# Tuning a minibinder against a phospholipid N-methyltransferase

The target is a phospholipid N-methyltransferase from Balneolaceae, possibly a single domain of it.

Target sequence: MKNTLTFLKSFATDKDVASITPSSKYCVRKLCEHIDFTTTKTIVEYGGGTGVFTKHFLKQMSPDARLFVFETNDNFYKKLSEIQDERITVFHESVEEIMNLLPEQVVGAVDHVVSGIPFSFFDWEMKIDILGKTQQILRNEGSFLAYQTSGHLKKPLTEVFDNYTTDFCWKNIPPYFIYESVKD

Starting binder: MLSKEERKAQKREYKRQFRAKKAEYRRIIREFRNFDDDEADNYEDLKDKYEEVANELADVATSMIRFYVDNGDFDFDFLEEAYAFFFLQ

Computed backbone of the complex, before any changes:
Amino acid sequence: MKNTLTFLKSFATDKDVASITPSSKYCVRKLCEHIDFTTTKTIVEYGGGTGVFTKHFLKQMSPDARLFVFETNDNFYKKLSEIQDERITVFHESVEEIMNLLPEQVVGAVDHVVSGIPFSFFDWEMKIDILGKTQQILRNEGSFLAYQTSGHLKKPLTEVFDNYTTDFCWKNIPPYFIYESVKD
Amino acid sequence: MLSKEERKAQKREYKRQFRAKKAEYRRIIREFRNFDDDEADNYEDLKDKYEEVANELADVATSMIRFYVDNGDFDFDFLEEAYAFFFLQ
């Protein structure tokens, strides 16, 4: 599994992913309905991509809020790093390293984690590892929000969070599922 | 370890499965493009069907990519088709 994921990261780097159309603003708005930006202080983003969600969060976040972004792709990382905003920190690292990279005072205090990484490709152990770390960094009543083209998150979310809800962005091409799990 | 002949046969079968599921997936997306809103009579049935087909397509794509890693067969056209579901969302 780790060798397959390493290959995909290398393969993605060799492809021109910079020409990929960003997520639709319908899907971005629908996910953001789950976030109260007037009270949110810390967002963590897994897989910032071309920055569609990233820029939307920065536009709505309060001046004292913080955004931490994890992105492994060199081209996406470079583009995200060009954002001129003091509230964002972009890590050129896998989400697997999140416990080594987030500031200590942020762990257990994150309001929302938002993810566009492809969980359908990960094996069970990898899904549980990422989601377990996600639960650890969230504050009580904080939530994990994920947009996916498949339902492979349902069982892992049940295992780690013991809850999830599903919403569906049928107007997006391709259509996306939005999953939300809340830390008790 | 699979023989050379067995690897060729498995590769053909994965391509067949992937292409069949992709065709079904595309038909469902075309049906969604004809929707005016999510209150259409068949919305819930189509959503359920989309989820089923999307899950199956992702499973086949995952199997295809893992086959490459395990066997060292490198077919960029084959991998590009499978890759789209994992990293171009």

Every structure and binding outcome here comes from prediction, not from experiment.

## Step 1: F85I

Does predicted binding survive F85I, in the binder's third helix?

Result: Yes, and it improves, so this becomes the running best. Binder F85 only grazes target T149, and isoleucine makes no lasting contact. Nearby, binder Y83 gains target L8 and binder L88 trades target I20 for P174, while other contacts fade. The benefit may come from letting neighbours resettle.

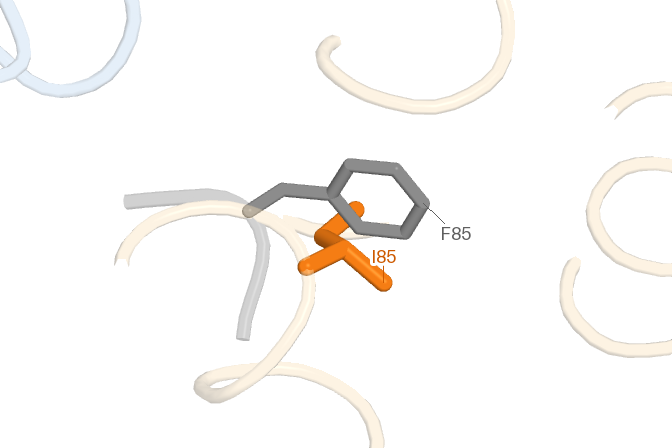
F85I, with no target residue near enough to draw; close-ups show the old side chain in gray, the new in orange and target residues in blue. Here and below, any dashes link polar atoms that lie close in one sampled model; the discussion ignores those that don't recur across predictions.

## Step 2: I29M and Q89H

Are I29M, in the first helix, and Q89H, at the binder's tip, favourable or unfavourable for binding?

Result: Neither; they look neutral in the prediction and are not kept. Methionine holds target P175 but loses P174. Histidine exchanges a hydrogen bond to the target's D16 backbone for contact with I20 and F76 and backbone hydrogen bonds to S23. Gains and losses may cancel.

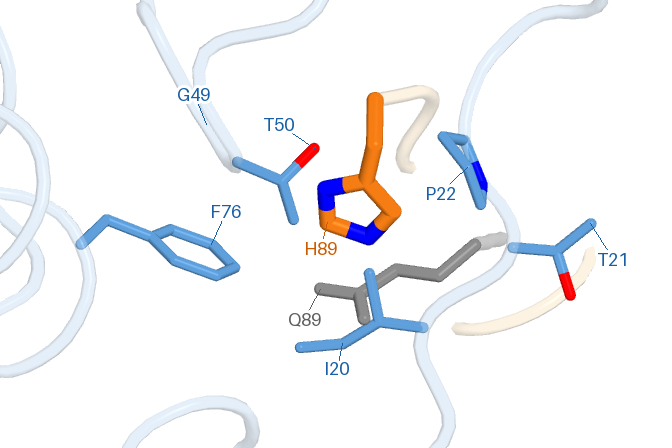
Q89H, with the old binder laid onto the new pose, near target I20, T21, P22, G49, T50 and F76.

## Step 3: K47Y

How should K47Y, in the second helix, rank against the running best?

Result: Far below it in predicted binding. Tyrosine keeps lysine's contact with target F168 and adds F177, but binder I29, F32 and F35 lose target P174, P175 and W170, respectively. The bulky ring may unseat these neighbours, costing more than it adds.

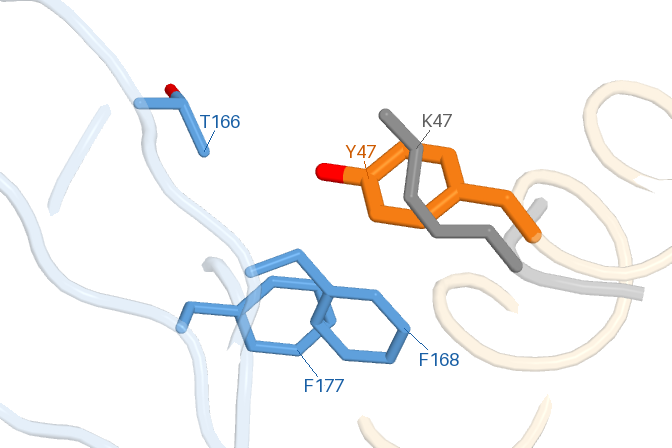
K47Y beside target T166, F168 and F177.

## Step 4: E51W and F87W

Are E51W, in the second helix, and F87W, in the tail, likely to reinforce the interaction?

Result: No, they are predicted to undermine it severely. Binder E51 forms a salt bridge with target K154, and binder F87 nestles against target V17, A18, P118 and F121. With both tryptophans, the binder cannot be placed reliably. Lost charge pairing or excess bulk could be responsible.

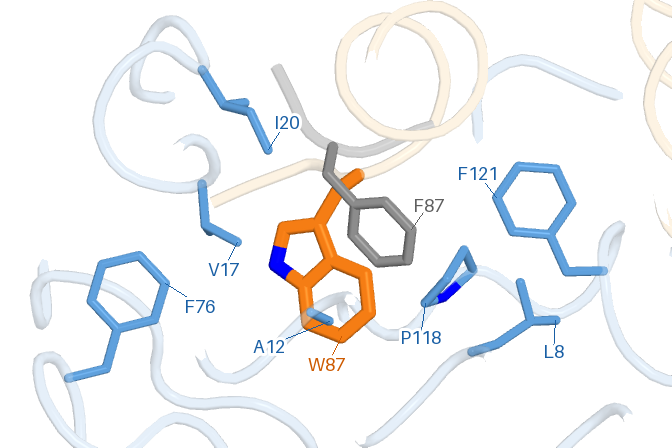
F87W among target L8, A12, V17, I20, F76, P118 and F121.

## Step 5: F32G

Does modelled binding survive F32G, in the first helix?

Result: No, it weakens sharply. Binder F32 lies against target F168, W170 and P175, whereas glycine only brushes W170, and the binder shifts. This hydrophobic patch probably needs the ring to cover it, and glycine may also loosen the helix.

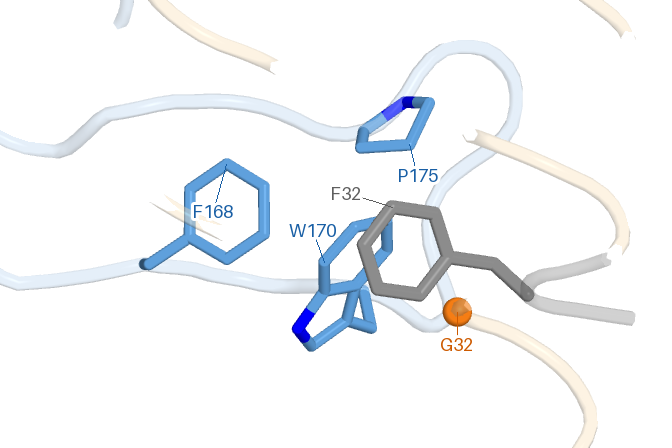
F32G beside target F168, W170 and P175.

## Step 6: E80A

Is E80A, in the third helix, favourable or unfavourable for binding?

Result: Neither; it is predicted to be neutral, and the running best stands. Glutamate and alanine both touch target F11, which suggests that the acidic group contributes little here.

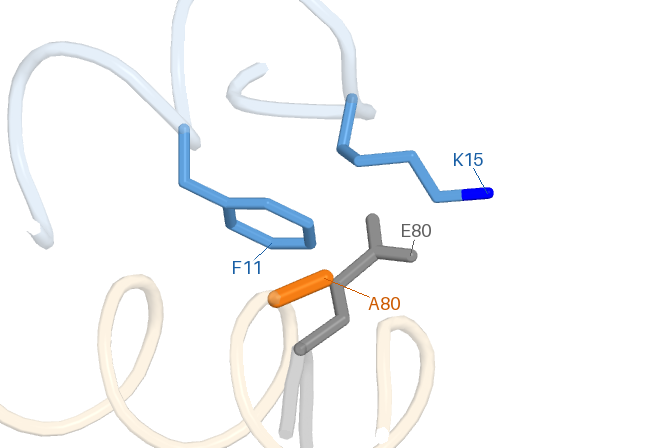
E80A beside target F11 and K15.

## Step 7: Y50P and F74M

Where should Y50P, in the second helix, with F74M, in the following loop, rank against the running best?

Result: Far below it in predicted binding. Binder Y50 rests on target F168, P175 and F177 and hydrogen-bonds to the P175 backbone, while binder F74 meets target F7. The variant has no dependable docking position. Proline removes the ring and hydroxyl and tends to break helices, making it the likelier culprit, though neither mutation is tested alone.

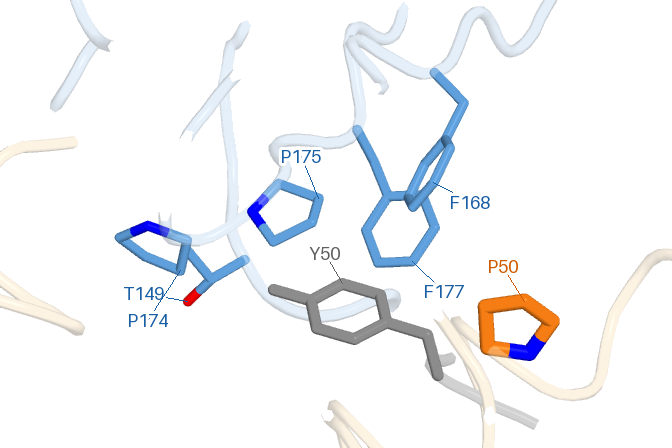
Y50P near target T149, F168, P174, P175 and F177.

## Step 8: Y25V

Is Y25V, in the first helix, likely to reinforce the interaction?

Result: No, it is expected to undermine it badly. Binder Y25 only skims target T149 and P174, and valine holds on to neither. Binder I29 and L88 also lose target P174, and binder F32 loses P175. The tyrosine may brace the residues that do the gripping.

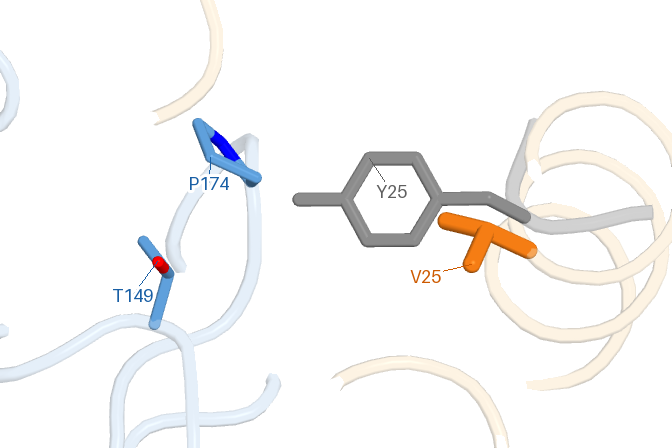
Y25V near target T149 and P174.

## Step 9: T62A

Does predicted binding hold up under T62A, in the second helix?

Result: Yes, and it improves, so the mutation is carried forward. Threonine and alanine both lightly touch target S120 and F121. Binder A61 now reaches F121 too, and binder L79 gains target F11. A small, helix-favouring residue plausibly lets this stretch sit closer.

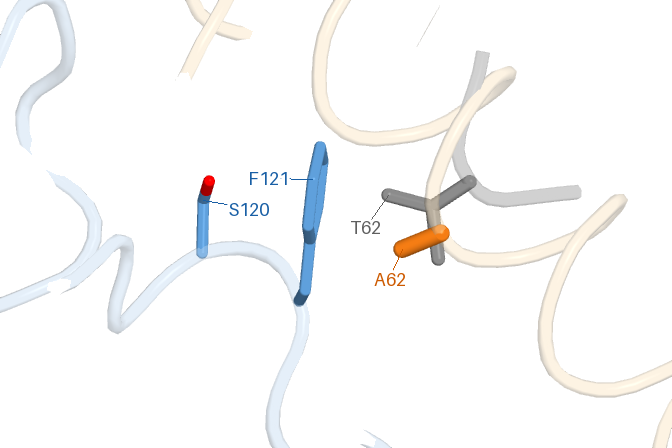
T62A beside target S120 and F121.

## Step 10: D38E and Y83M

Are D38E, in the first loop, and Y83M, in the third helix, favourable or unfavourable?

Result: Favourable for predicted binding, and both join the running best. Binder D38 has no stable partner, but the longer glutamate reaches target W170 and hydrogen-bonds to it. At binder position 83, tyrosine's contacts with target A12 and I20 give way to methionine's with L8 and F11, greasy residues that should suit a flexible nonpolar chain. Either mutation could carry the gain.

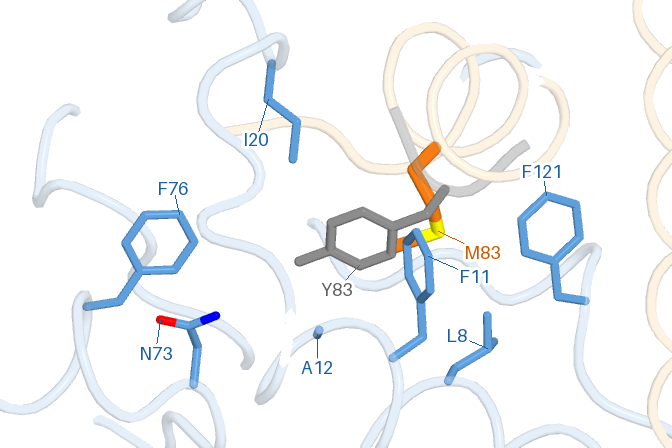
Y83M among target L8, F11, A12, I20, N73, F76 and F121.

## Step 11: D36L and L88W

How should D36L, in the first loop, with L88W, in the tail, rank against the running best?

Result: Far below it in modelled binding. Leucine at binder position 36 touches target W170 more fully than aspartate, but binder F35 loses that contact. Binder L88 fits among target Y147, Q148, P174 and Y176, whereas tryptophan merely grazes T21. It may be too large for that site, although the pairing leaves blame uncertain.

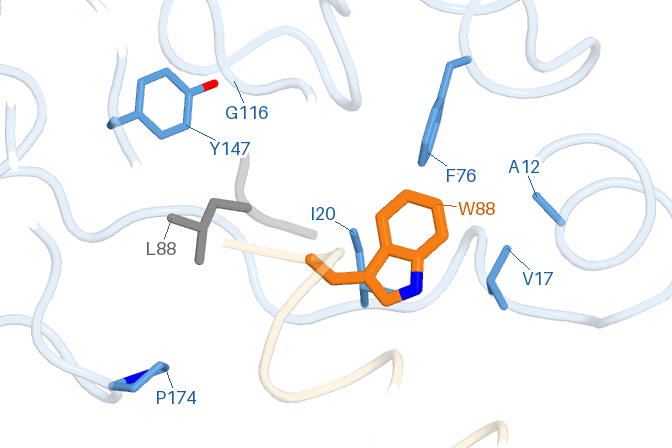
L88W near target A12, V17, I20, F76, G116, Y147 and P174.

## Step 12: V69I

Is V69I, in the second helix, likely to reinforce the interaction?

Result: No, predicted binding stays about the same, and valine remains. Isoleucine keeps target F7 and loses K2, while binder M83 gains target F121. Either branched hydrophobic side chain seems adequate.

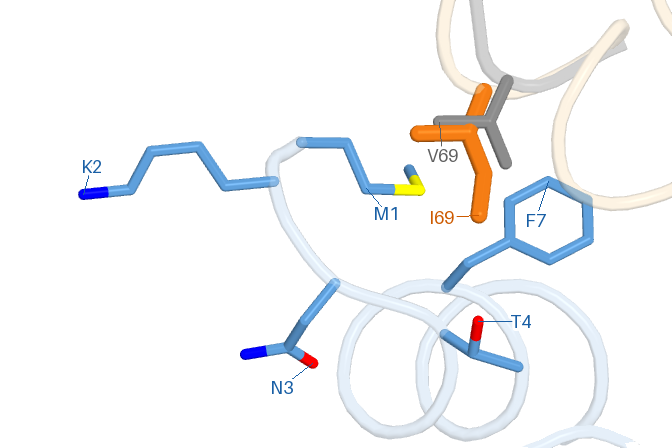
V69I near target M1, K2, N3, T4 and F7.

## Step 13: A62L and F86N

Does computed binding survive A62L, in the second helix, with F86N, in the third?

Result: No, it falls steeply. Leucine gives up alanine's contact with target F121, and binder A61 and L65's predecessor-free neighbour I65 lose it too. Asparagine keeps F121 but lacks phenylalanine's contact with target T149. Crowding at binder position 62 would agree with step 9, but losing the ring could matter as much.

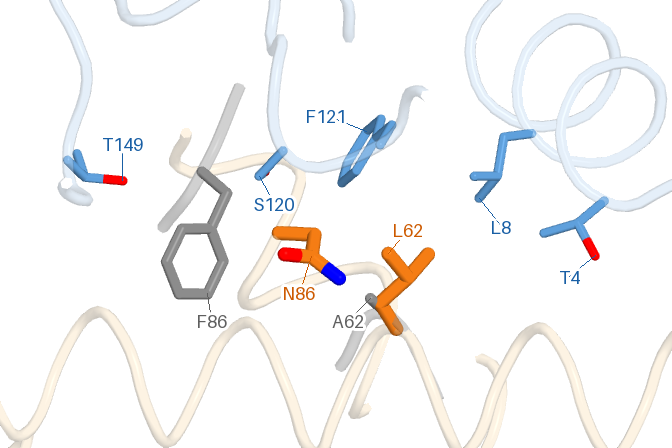
F86N and A62L near target T4, L8, S120, F121 and T149.

## Step 14: F86D and L88M

Are F86D, in the third helix, and L88M, in the tail, favourable or unfavourable?

Result: Strongly unfavourable in the prediction. Aspartate hydrogen-bonds to target S120 and T149 but loses F121. Methionine retains only a faint touch on target P174 from leucine's site. The new polar bonds apparently cannot repay the lost hydrophobic fit, though the two effects cannot be separated.

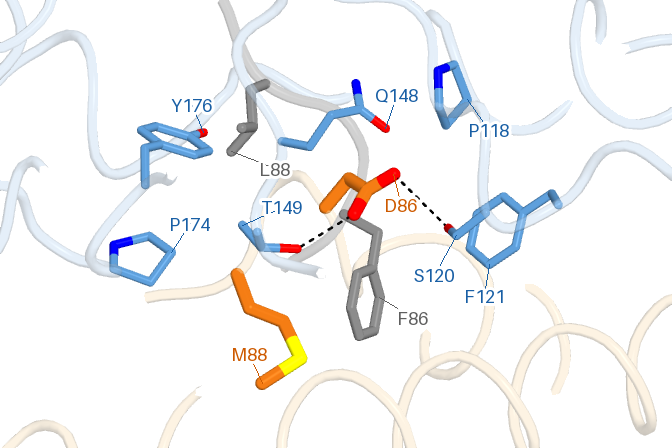
F86D and L88M near target P118, S120, F121, Q148, T149, P174 and Y176.

## Step 15: I65L and E80V

Where should I65L, in the second helix, with E80V, in the third, rank against the running best?

Result: Above it in predicted binding, and both are kept. Leucine retains target F7 and F121 and adds T4 and L8. Valine gives up glutamate's salt bridge, formed in the running best with target K15, and touches F11 and D16. Fuller coverage of the target's hydrophobic first helix is a plausible cause, with neither mutation isolated.

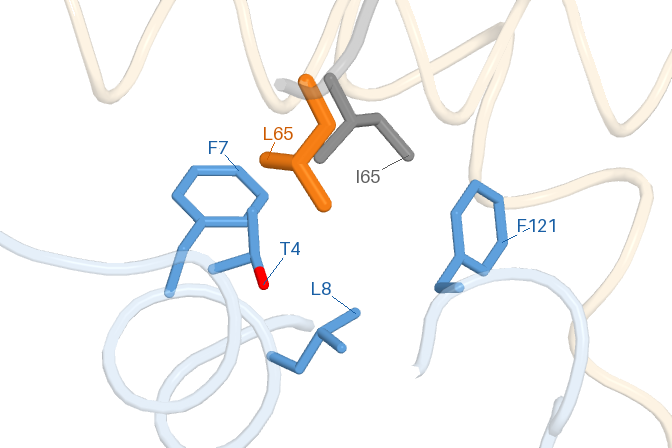
I65L among target T4, F7, L8 and F121.

## Step 16: R66Y and L88P

Are R66Y, in the second helix, and L88P, in the tail, likely to reinforce the interaction?

Result: No, they are predicted to undermine it and are dropped. Tyrosine hydrogen-bonds to the target's F121 backbone, where arginine has no regular partner. Proline keeps target Y147 and Y176 and adds G116, but loses Q148, T149 and P174. Binder Q89 also loses its bond to the target's I20 backbone, so a stiffened tail may be at fault.

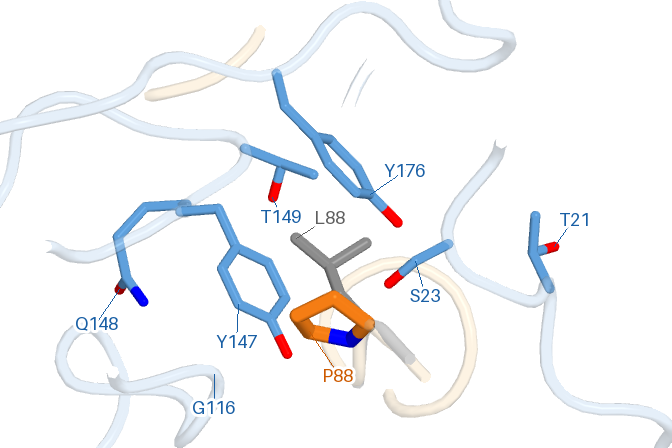
L88P near target T21, S23, G116, Y147, Q148, T149 and Y176.

## The final design

The best design comes from step 15. It carries D38E, T62A, I65L, E80V, Y83M and F85I, and its predicted binding is far better than the start's.

Final sequence: MLSKEERKAQKREYKRQFRAKKAEYRRIIREFRNFDDEEADNYEDLKDKYEEVANELADVAASMLRFYVDNGDFDFDFLVEAMAIFFLQ

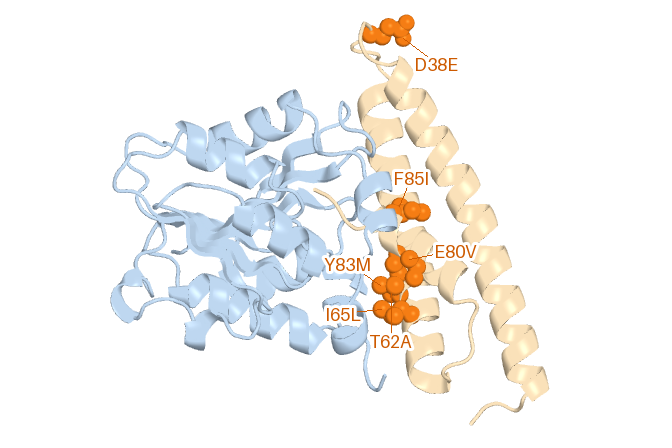
The final complex, with the target pale blue, the binder pale orange and side chains that differ from the start as orange spheres.

## What this target wants

The predictions favour hydrophobic cover over two patches. Target F168, W170, P175 and F177 take aromatic binder residues F32, F35, Y43 and Y50, with Y25 apparently supporting from the side. Alongside, binder E51 pairs with target K154, and binder N55 and D59 hydrogen-bond to target G151 and H152.

Target F7, L8, F11 and F121 take nonpolar binder residues L65, V80, M83, F86 and F87, with a small alanine favoured at position 62. Binder L88 fits beside target Y147, P174 and Y176, and every variant replacing it scores a predicted loss, though always with a second mutation. Binder positions 69 and 80 tolerate some variation, and position 85 prefers isoleucine to phenylalanine without a lasting contact of its own.

The predictions argue against stripping the rings from binder positions 25 and 32 or putting tyrosine at 47. Less certainly, they disfavour proline at 50, tryptophan at 51 or 87, and polar residues at 86. A new contact is no guarantee of better modelled binding when it comes at the cost of existing ones.